# Substitutions in an antibody against an archaeal hydrogenase subunit

The target was an F420-non-reducing hydrogenase iron-sulfur subunit D domain-containing protein from unclassified Theionarchaea, or possibly one domain of it. The site centred on a helical surface mixing leucines, lysines and a tyrosine, bordered by loops and a strand.

Target sequence: MSKIVAFVCKWCARTGVELAEYEQFEYPEDFTVIYVNCTGRIDVQLILKTLEKVDGVLICGCHLGDDHYLNGNYKTLKKVLLTKKLLEQMGINPKRLRLEWISSTEAQKFTRITREMKREIDALRNE

Starting antibody Fv: VH: EVQLVQSGAEVKKPGSSVKVSCKASGGTSEEYAISWVRQAPGQGLEWMGVISEDYRILNYAQKFQGRVTITADESTSTAYMELSSLRSEDTAVYYCARLHFLSDALDYWGQGTLVTVSS VL: NFMLTQPHSVSESPGKTVTISCTRSSGSIGDNPVQWYQQRPGSAPTTVIYEGSKRPSGVPDRFSGSIDSSSNSASLTISGLKTEDEADYYCQSIGENILSVVFGGGTKLTVL

Backbone model:
């Protein structure tokens, strides 16, 4: 069983994840969900340290622009892309890190993306 | 090496539409968006809109909202910009440019496509 | 969105130094990286400064960029001015909307 940590924004994505759990829109048990106030505060070092202990990291933020035109989620995108480049330089497959945008009404999307990521991570472990 | 190659020049009549293509090679689509910028003769650069399929970004400048449609075909690495209801003031060179997420720079530009709108 | 204001034209003699300003109308100039583009007639723009002060490979070190928080502006400075530096120069930043691009109005540099 893969070990995957999902960092989830508590303002919009959390409601979608909690709705998935309540409505029986199942997502894989491989995932441990951690709620954060702002995904833009997840720094590169935290992601790298987490990947030393788990097989994958998923970051779920609000849709771009939902944070009052401050471009906070664009900063999250930049950090994820920088981290993927560092992973490549370290010889680690950047697909172990994934960024998705999830609104409070998108419980089915959370189920879909977690199942997709589980398949990708399982394939990487079998290499 | 990154390259953006645009479709050729076009002459159009007022009221018609034009669709300009922009084929990207080199680099990975995860690192950039495709931005469209035009420049009328003797004028400055004017941003029209941006697309990234990887991150489901599509945004248009207010001035062009309702007349511009930007699309992409990932299988061919090609972006398209279509401008409808053409008028003489739409005569310009139309550029696609790669907006690199890490730098915020338009770091590679297509060669430009001259669209002339004449009656 | 905010506006970026540049002087319409500047001129200076070969060998001298010219500075082109780019003033942001609202919010802080430091909120987003500022780029500078050179455009010669008939050509697409090319980057001479990105992220406020960095030079791409191949750009001479006589091109420099800076940010001034007190005037809420960015500056492009060209020292040792050469006749081939005669071009239009644009500053650019990402706007307040997702990936919107804001250009300055452009500055025509004339080398006399």
């Amino acid at each position: 069983m893969s070990k995957i940590v999902a960092f989830v924004c508590k303002w919009c994505a959390r409601t979608g994840v909690e709705l998935a759990e309540y409505e029986q829109f199942e997502y894989p048990e491989d995932f441990t969900v951690i709620y954060v106030n702002c995904t833009g505060r997840i720094d590169v070092q935290l992601i790298l340290k987490t990947l030393e202990k788990v097989d994958g990291v998923l970051i779920c933020g609000c849709h771009l622009g939902d944070d009052h035109y401050l471009n906070g989620n664009y900063k999250t995108l930049k950090k994820v892309l920088l981290t993927k480049k560092l992973l490549e330089q370290m010889g680690i497959n950047p697909k172990r890190l994934r960024l998705e945008w999830i609104s409070s009404t998108e419980a089915q999307k959370f189920t879909r993306i977690t199942r997709e990521m589980k398949r990708e991570i399982d394939a990487l472990r079998n290499e | 090496e990154v390259q953006l190659v645009q479709s050729g020049a076009e002459v159009k009549k007022p009221g018609s539409s034009v669709k300009v293509s922009c084929k990207a090679s080199g680099g990975t689509s995860e690192e950039y968006a495709i931005s469209w910028v035009r420049q009328a003769p003797g004028q400055g650069l004017e941003w029209m809109g941006v697309i990234s399929e990887d991150y489901r970004i599509l945004n248009y400048a207010q001035k062009f909202q309702g007349r511009v449609t930007i699309t992409a075909d990932e299988s061919t690495s090609t972006a398209y910009m279509e401008l409808s209801s053409l008028r003489s003031e739409d005569t310009a060179v139309y550029y696609c440019a790669r907006l690199h997420f890490l730098s915020d720079a338009l770091d590679y530009w297509g060669q430009g496509t001259l669209v002339t709108v004449s009656s | 969105n905010f506006m970026l204001t540049q002087p319409h034209s500047v001129s200076e003699s070969p060998g001298k130094t010219v500075t082109i300003s780019c003033t942001r109308s609202s919010g802080s100039i430091g909120d987003n990286p500022v780029q500078w583009y050179q455009q010669r007639p008939g050509s697409a723009p090319t980057t001479v400064i990105y992220e406020g002060s960095k030079r791409p490979s191949g750009v001479p070190d006589r091109f420099s960029g800076s940010i001034d928080s007190s005037s809420n502006s960015a500056s492009l400075t060209i020292s040792g001015l050469k006749t081939e530096d005669e071009a239009d120069y644009y500053c650019q930043s990402i706007g307040e909307n997702i990936l919107s691009v804001v250009f300055g109005g452009g500055t025509k540099l004339t080398v006399l």

Antibody residues carry H: (heavy chain) or L: (light chain), and unprefixed residues belong to the target. Numbering is sequential along each chain. All structures were computed rather than measured, so every effect on binding should be read as a prediction.

## H:H100Y

In CDR-H3, H:His100 only grazed Tyr74. With tyrosine in its place, the mutant was superior by the score and became the parent. H:Tyr100 made similarly faint contact, now with Lys85, so the contacts did not explain the gain.

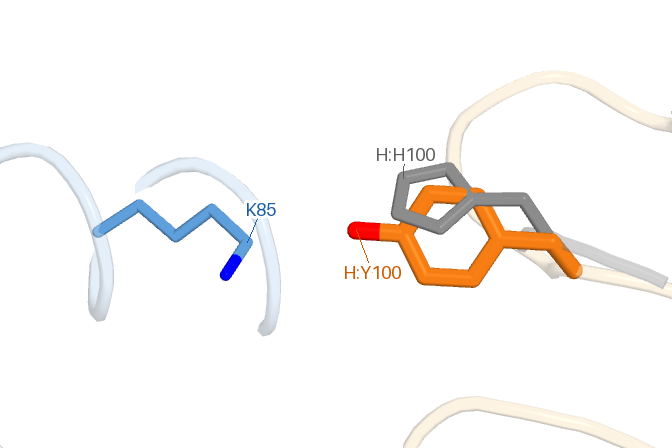
H:H100Y near Lys85, with the old side chain gray, the new one orange and the target residue blue. These views use one predicted model apiece and draw its polar contacts as dashes; only those that persist from model to model count as bonds in the text.

## H:L102Y

Tyrosine replaced H:Leu102, a CDR-H3 residue nestled against Lys78, Leu81, Leu82 and Lys85. The modelled interaction got weaker. H:Tyr102 hydrogen-bonded to the Leu81 backbone but gave up packing with Lys78 and Leu82, while H:Phe101 lost its backbone hydrogen bond to Tyr74. A flat ring probably fitted this surface less well than leucine.

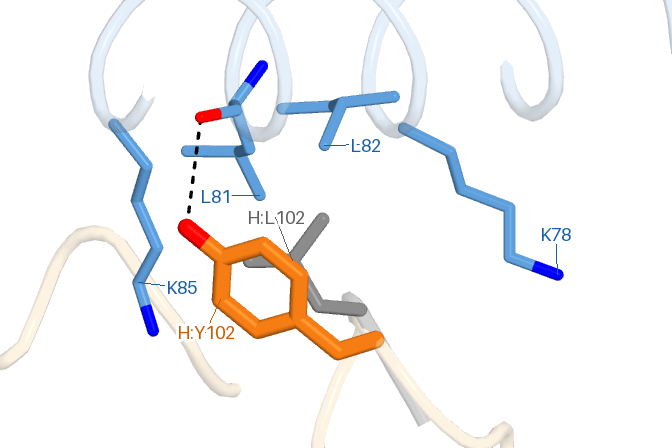
H:L102Y beside Lys78, Leu81, Leu82 and Lys85.

## L:N97K

This substitution put lysine at L:Asn97, a CDR-L3 residue with no lasting target contact. The modelled interaction got stronger, and the mutant became the parent. The lysine made no lasting contact either, but H:Glu30 now lay against Leu81 and Lys84 and formed a salt bridge with the latter. The benefit may therefore have been indirect.

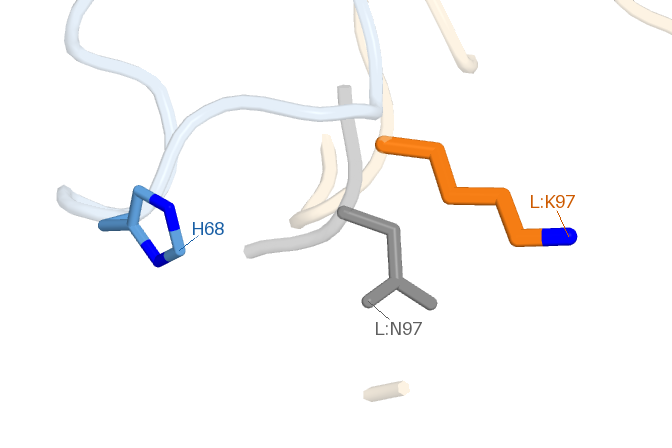
L:N97K near His68.

## L:G30D

L:Gly30 in CDR-L1, which did not persistently touch the target, became aspartate. This mutant was inferior by the score. Aspartate also found no partner, leaving the result unexplained by contacts, although replacing glycine can strain a loop.

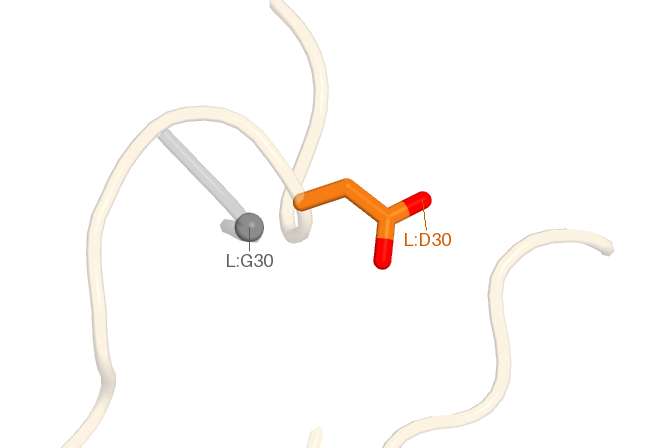
L:G30D, with no target residue close enough to draw.

## H:L102N and L:E96D

Asparagine replaced H:Leu102 against the helix, while aspartate replaced L:Glu96, which brushed Leu70 and Asn71 from CDR-L3. The modelled interaction got much weaker. H:Asn102 only skimmed Lys78 and Lys85, L:Asp96 only Asn71, and H:Glu30 lost its packing and salt bridge. Losing leucine's nonpolar surface was a plausible cause, though neither substitution was tested alone.

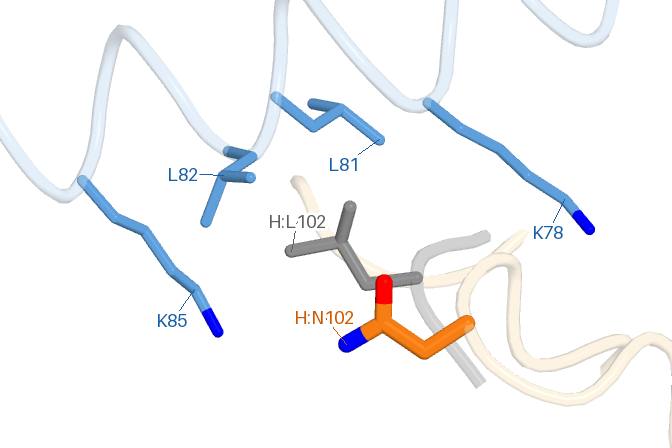
H:L102N beside Lys78, Leu81, Leu82 and Lys85.

## H:F101W

H:Phe101 in CDR-H3 rested against Tyr74, Leu77 and Leu81, with a backbone hydrogen bond to Tyr74. Changing it to tryptophan left the score about level, and the parent stayed. The larger ring kept those packing partners, but the hydrogen bond disappeared, as did L:Ile98's packing with Leu64. Aromatic coverage seemed to matter more than that bond.

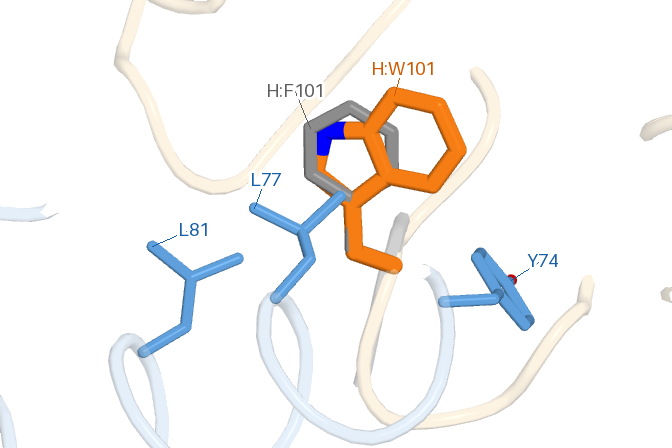
H:F101W with Tyr74, Leu77 and Leu81.

## H:L102V

Here H:Leu102, spanning the helix from Lys78 to Lys85, was shortened to valine. The mutant was far inferior by the score. Valine scarcely reached Lys78, Leu81 and Leu82, and the antibody shifted on the target. H:Glu30 lost its hold, while H:Tyr55 gained packing with Leu64 and Trp101 and H:Arg56 hydrogen-bonded to His63. Being hydrophobic was apparently insufficient without leucine's reach and shape.

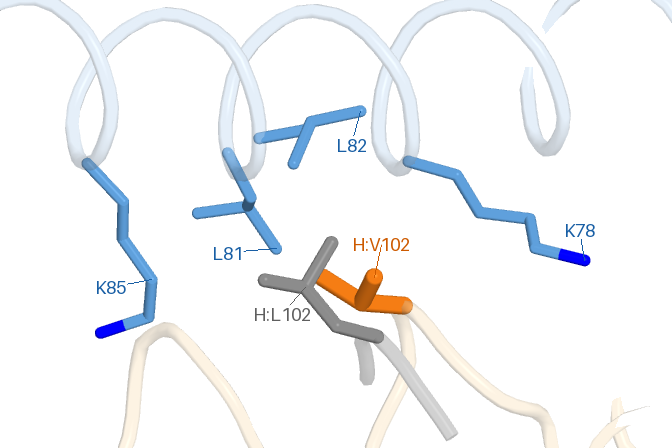
H:L102V beside Lys78, Leu81, Leu82 and Lys85.

## H:E30S and L:E96D

H:Glu30 in CDR-H1, touching Leu81 and salt-bridged to Lys84, became serine, and L:Glu96, brushing Leu70 and Asn71, became aspartate. Together they made the modelled interaction much weaker. Serine kept only a glancing contact with Leu81, whereas aspartate preserved both faint contacts. H:Phe101 also stopped packing against Tyr74. The missing salt bridge was the likelier cause, but this pair could not establish that.

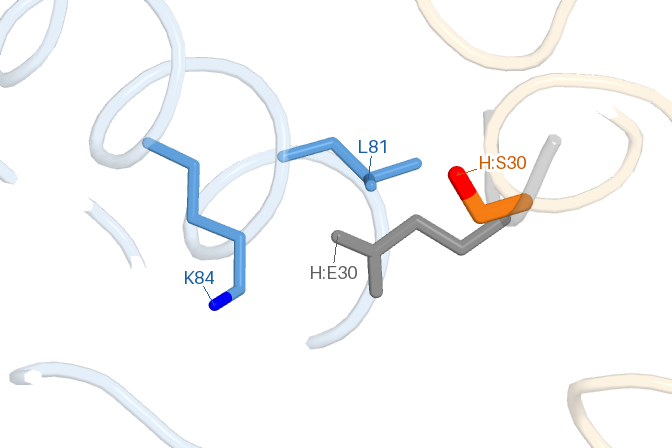
H:E30S from the double mutant, with Leu81 and Lys84.

## H:E30S

Serine alone now replaced H:Glu30, the partner of Leu81 and Lys84. By the score, the mutant was far inferior. The salt bridge and H:Phe101's packing with Tyr74 vanished again, although L:Ile98 picked up Asn73. This substitution thus sufficed for a large loss, probably because serine lacked both glutamate's length and its charge.

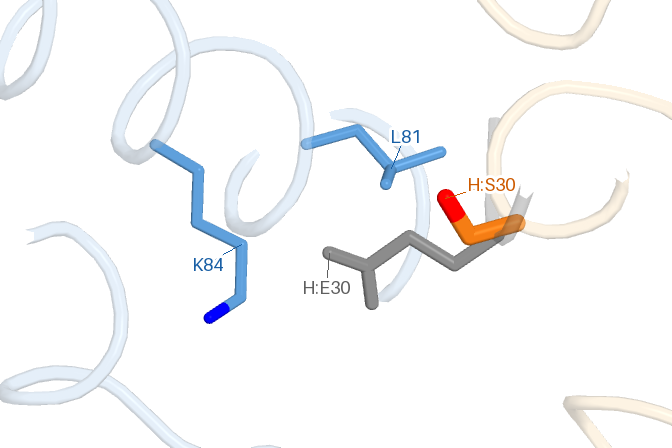
H:E30S with Leu81 and Lys84.

## L:I98L

L:Ile98 in CDR-L3 lay against Leu64 and Tyr74 and was exchanged for its isomer, leucine. The modelled interaction got weaker. Leucine held Leu64 but lost Tyr74, suggesting that the position of the side-chain branch mattered for meeting that ring.

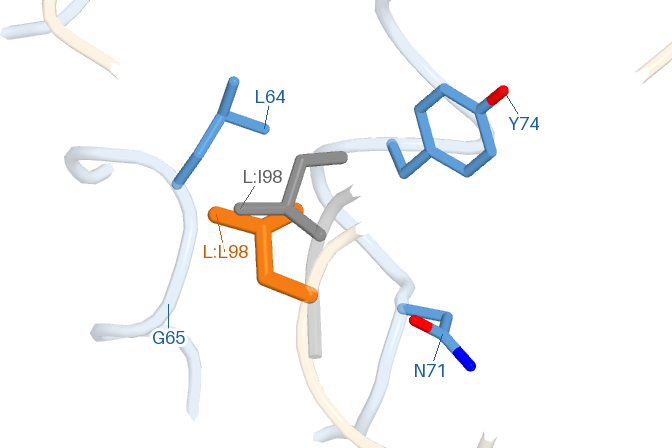
L:I98L with Leu64, Gly65, Asn71 and Tyr74.

## H:E30D and L:I98M

Aspartate replaced H:Glu30 at Leu81 and Lys84, and methionine replaced L:Ile98 at Leu64 and Tyr74. The pair proved far inferior by the score. Methionine kept both partners and added Asn73, Leu77 and Trp101, but H:Asp30 lost Lys84 and hardly met Leu81. Although the effects were not separated, aspartate was probably too short to sustain the salt bridge despite its matching charge.

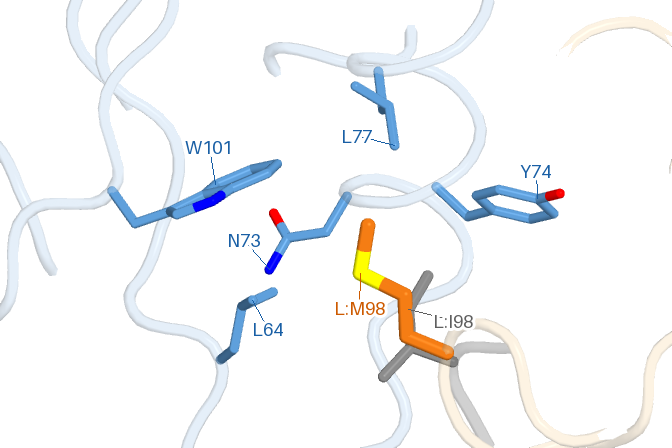
L:I98M with Leu64, Asn73, Tyr74, Leu77 and Trp101.

## H:R56E and L:L99I

H:Arg56 in CDR-H2 formed a salt bridge with Glu100 but sat near the positive Lys109 and Arg112. It became glutamate, while L:Leu99, touching Tyr74 from CDR-L3, became isoleucine. The modelled interaction got stronger, and both substitutions entered the parent.

H:Glu56 paired with Lys109, though it now faced a like charge in Glu100. L:Ile99 kept Tyr74 and took over Leu64 from L:Ile98. Nearby, L:Glu96 settled against Tyr74, and L:Lys97 formed a backbone-to-backbone hydrogen bond with Gly65. Better charge matching, improved loop packing or both could have produced the gain.

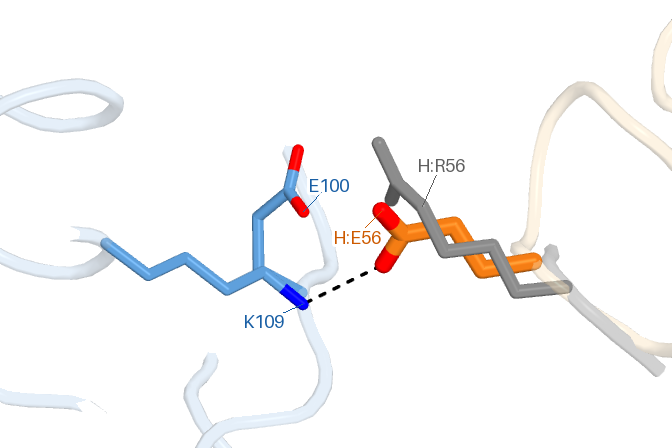
H:R56E with Glu100 and Lys109.

## H:F101L

Leucine replaced H:Phe101, whose ring covered Tyr74, Leu77 and Leu81. The score placed this mutant as inferior. Leucine kept the backbone hydrogen bond but lost Leu77, and the light chain's newly gained contacts disappeared. Since tryptophan had kept Leu77 and been tolerated, this position seemed to need an aromatic ring's breadth.

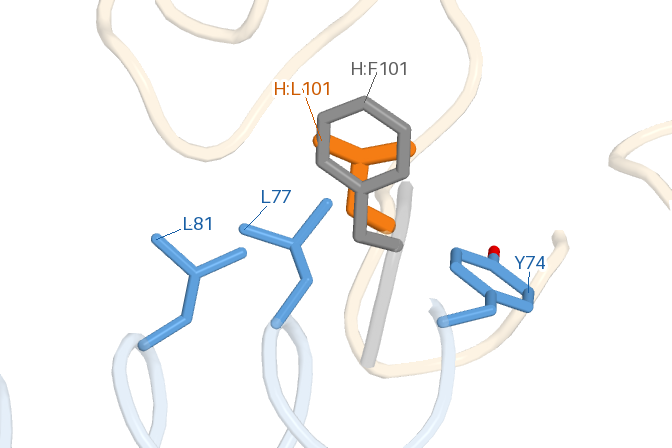
H:F101L with Tyr74, Leu77 and Leu81.

## H:L102P and L:I94L

H:Leu102 on the helix became proline, and L:Ile94, against Tyr74 in CDR-L3, became leucine. A much weaker modelled interaction followed. L:Leu94 retained Tyr74, but proline packed only against Leu81, and H:Glu30 lost its salt bridge. New contacts, including a hydrogen bond from H:Tyr100 to Lys85, did not compensate. Proline's short, rigid ring was the likelier cause, though it was not tested alone.

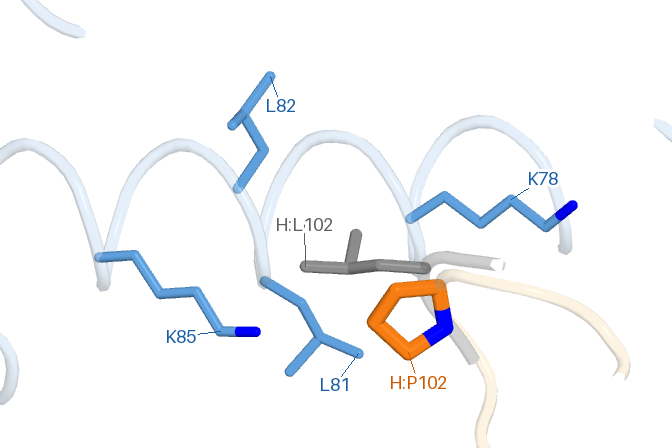
H:L102P beside Lys78, Leu81, Leu82 and Lys85.

## H:L102W and L:K97W

Tryptophan replaced both H:Leu102 on the helix and L:Lys97, which lay against Gly65 and bonded to its backbone. This mutant was far inferior by the score. H:Trp102 lost Lys78, L:Trp97 traded Gly65 for Leu70 and Asn71, and H:Glu30 lost Leu81 and Lys84. Either bulky ring could have disturbed the fit.

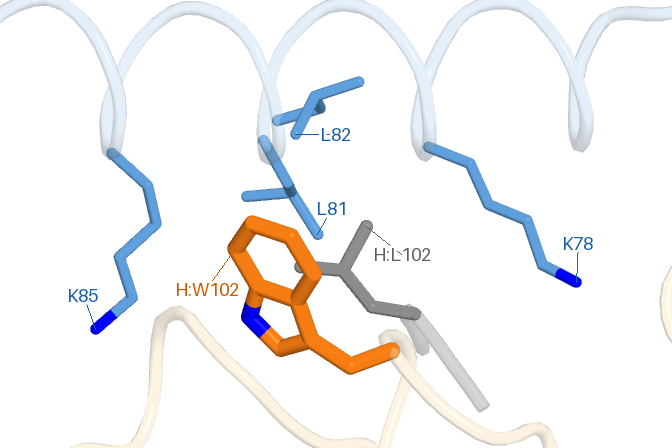
H:L102W beside Lys78, Leu81, Leu82 and Lys85.

## L:K97I

L:Lys97, the partner of Gly65, became isoleucine. The modelled interaction was essentially unchanged, and the parent was kept. Isoleucine lost the packing with Gly65 but preserved the backbone hydrogen bond, suggesting that lysine's charge was dispensable here.

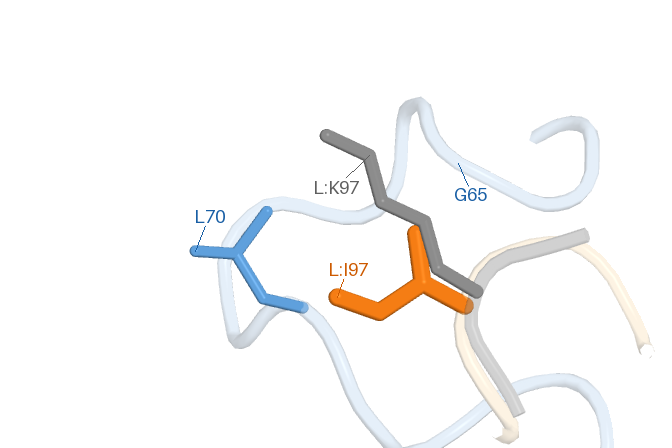
L:K97I with Gly65 and Leu70.

## H:H100Y, H:R56E, L:N97K and L:L99I together

The best design carried these four substitutions and was far superior to the starting antibody by the score.

Final sequence: VH: EVQLVQSGAEVKKPGSSVKVSCKASGGTSEEYAISWVRQAPGQGLEWMGVISEDYEILNYAQKFQGRVTITADESTSTAYMELSSLRSEDTAVYYCARLYFLSDALDYWGQGTLVTVSS VL: NFMLTQPHSVSESPGKTVTISCTRSSGSIGDNPVQWYQQRPGSAPTTVIYEGSKRPSGVPDRFSGSIDSSSNSASLTISGLKTEDEADYYCQSIGEKIISVVFGGGTKLTVL

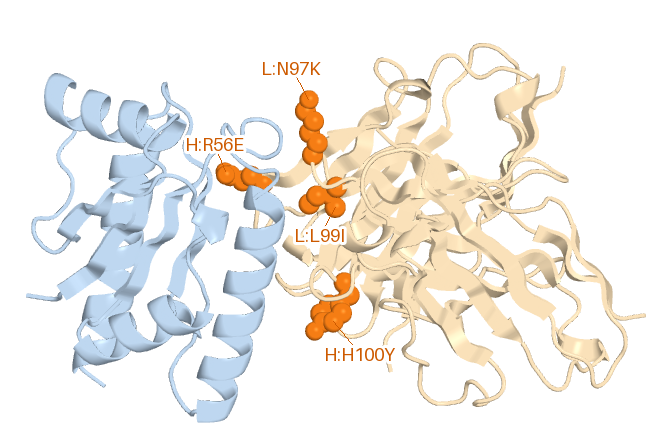
The final complex, with the target pale blue, the antibody pale orange and the side chains that differ from the start as orange spheres.

## What this target wants from a binder

The predictions favored a closely fitted hydrophobic centre: leucine at H:102 against Lys78, Leu81, Leu82 and Lys85, and an aromatic ring at H:101 across Tyr74, Leu77 and Leu81. Isoleucines at L:94 and L:99 added packing around Tyr74, and isoleucine was preferred to leucine at L:98.

Around that centre, they favored acidic side chains able to reach the target's lysines. The evidence was strongest for H:Glu30 with Lys84. The final model also paired H:Glu31 with Lys85, H:Asp104 with Lys78, H:Glu56 with Lys109 and L:Glu96 with Lys75, though none of these was tested individually.

The predictions disfavored shortening H:Glu30, removing the ring at H:101 and placing aspartate at L:30. Every mutant that replaced H:Leu102 also fell behind, whether the new side chain was smaller, larger or more polar.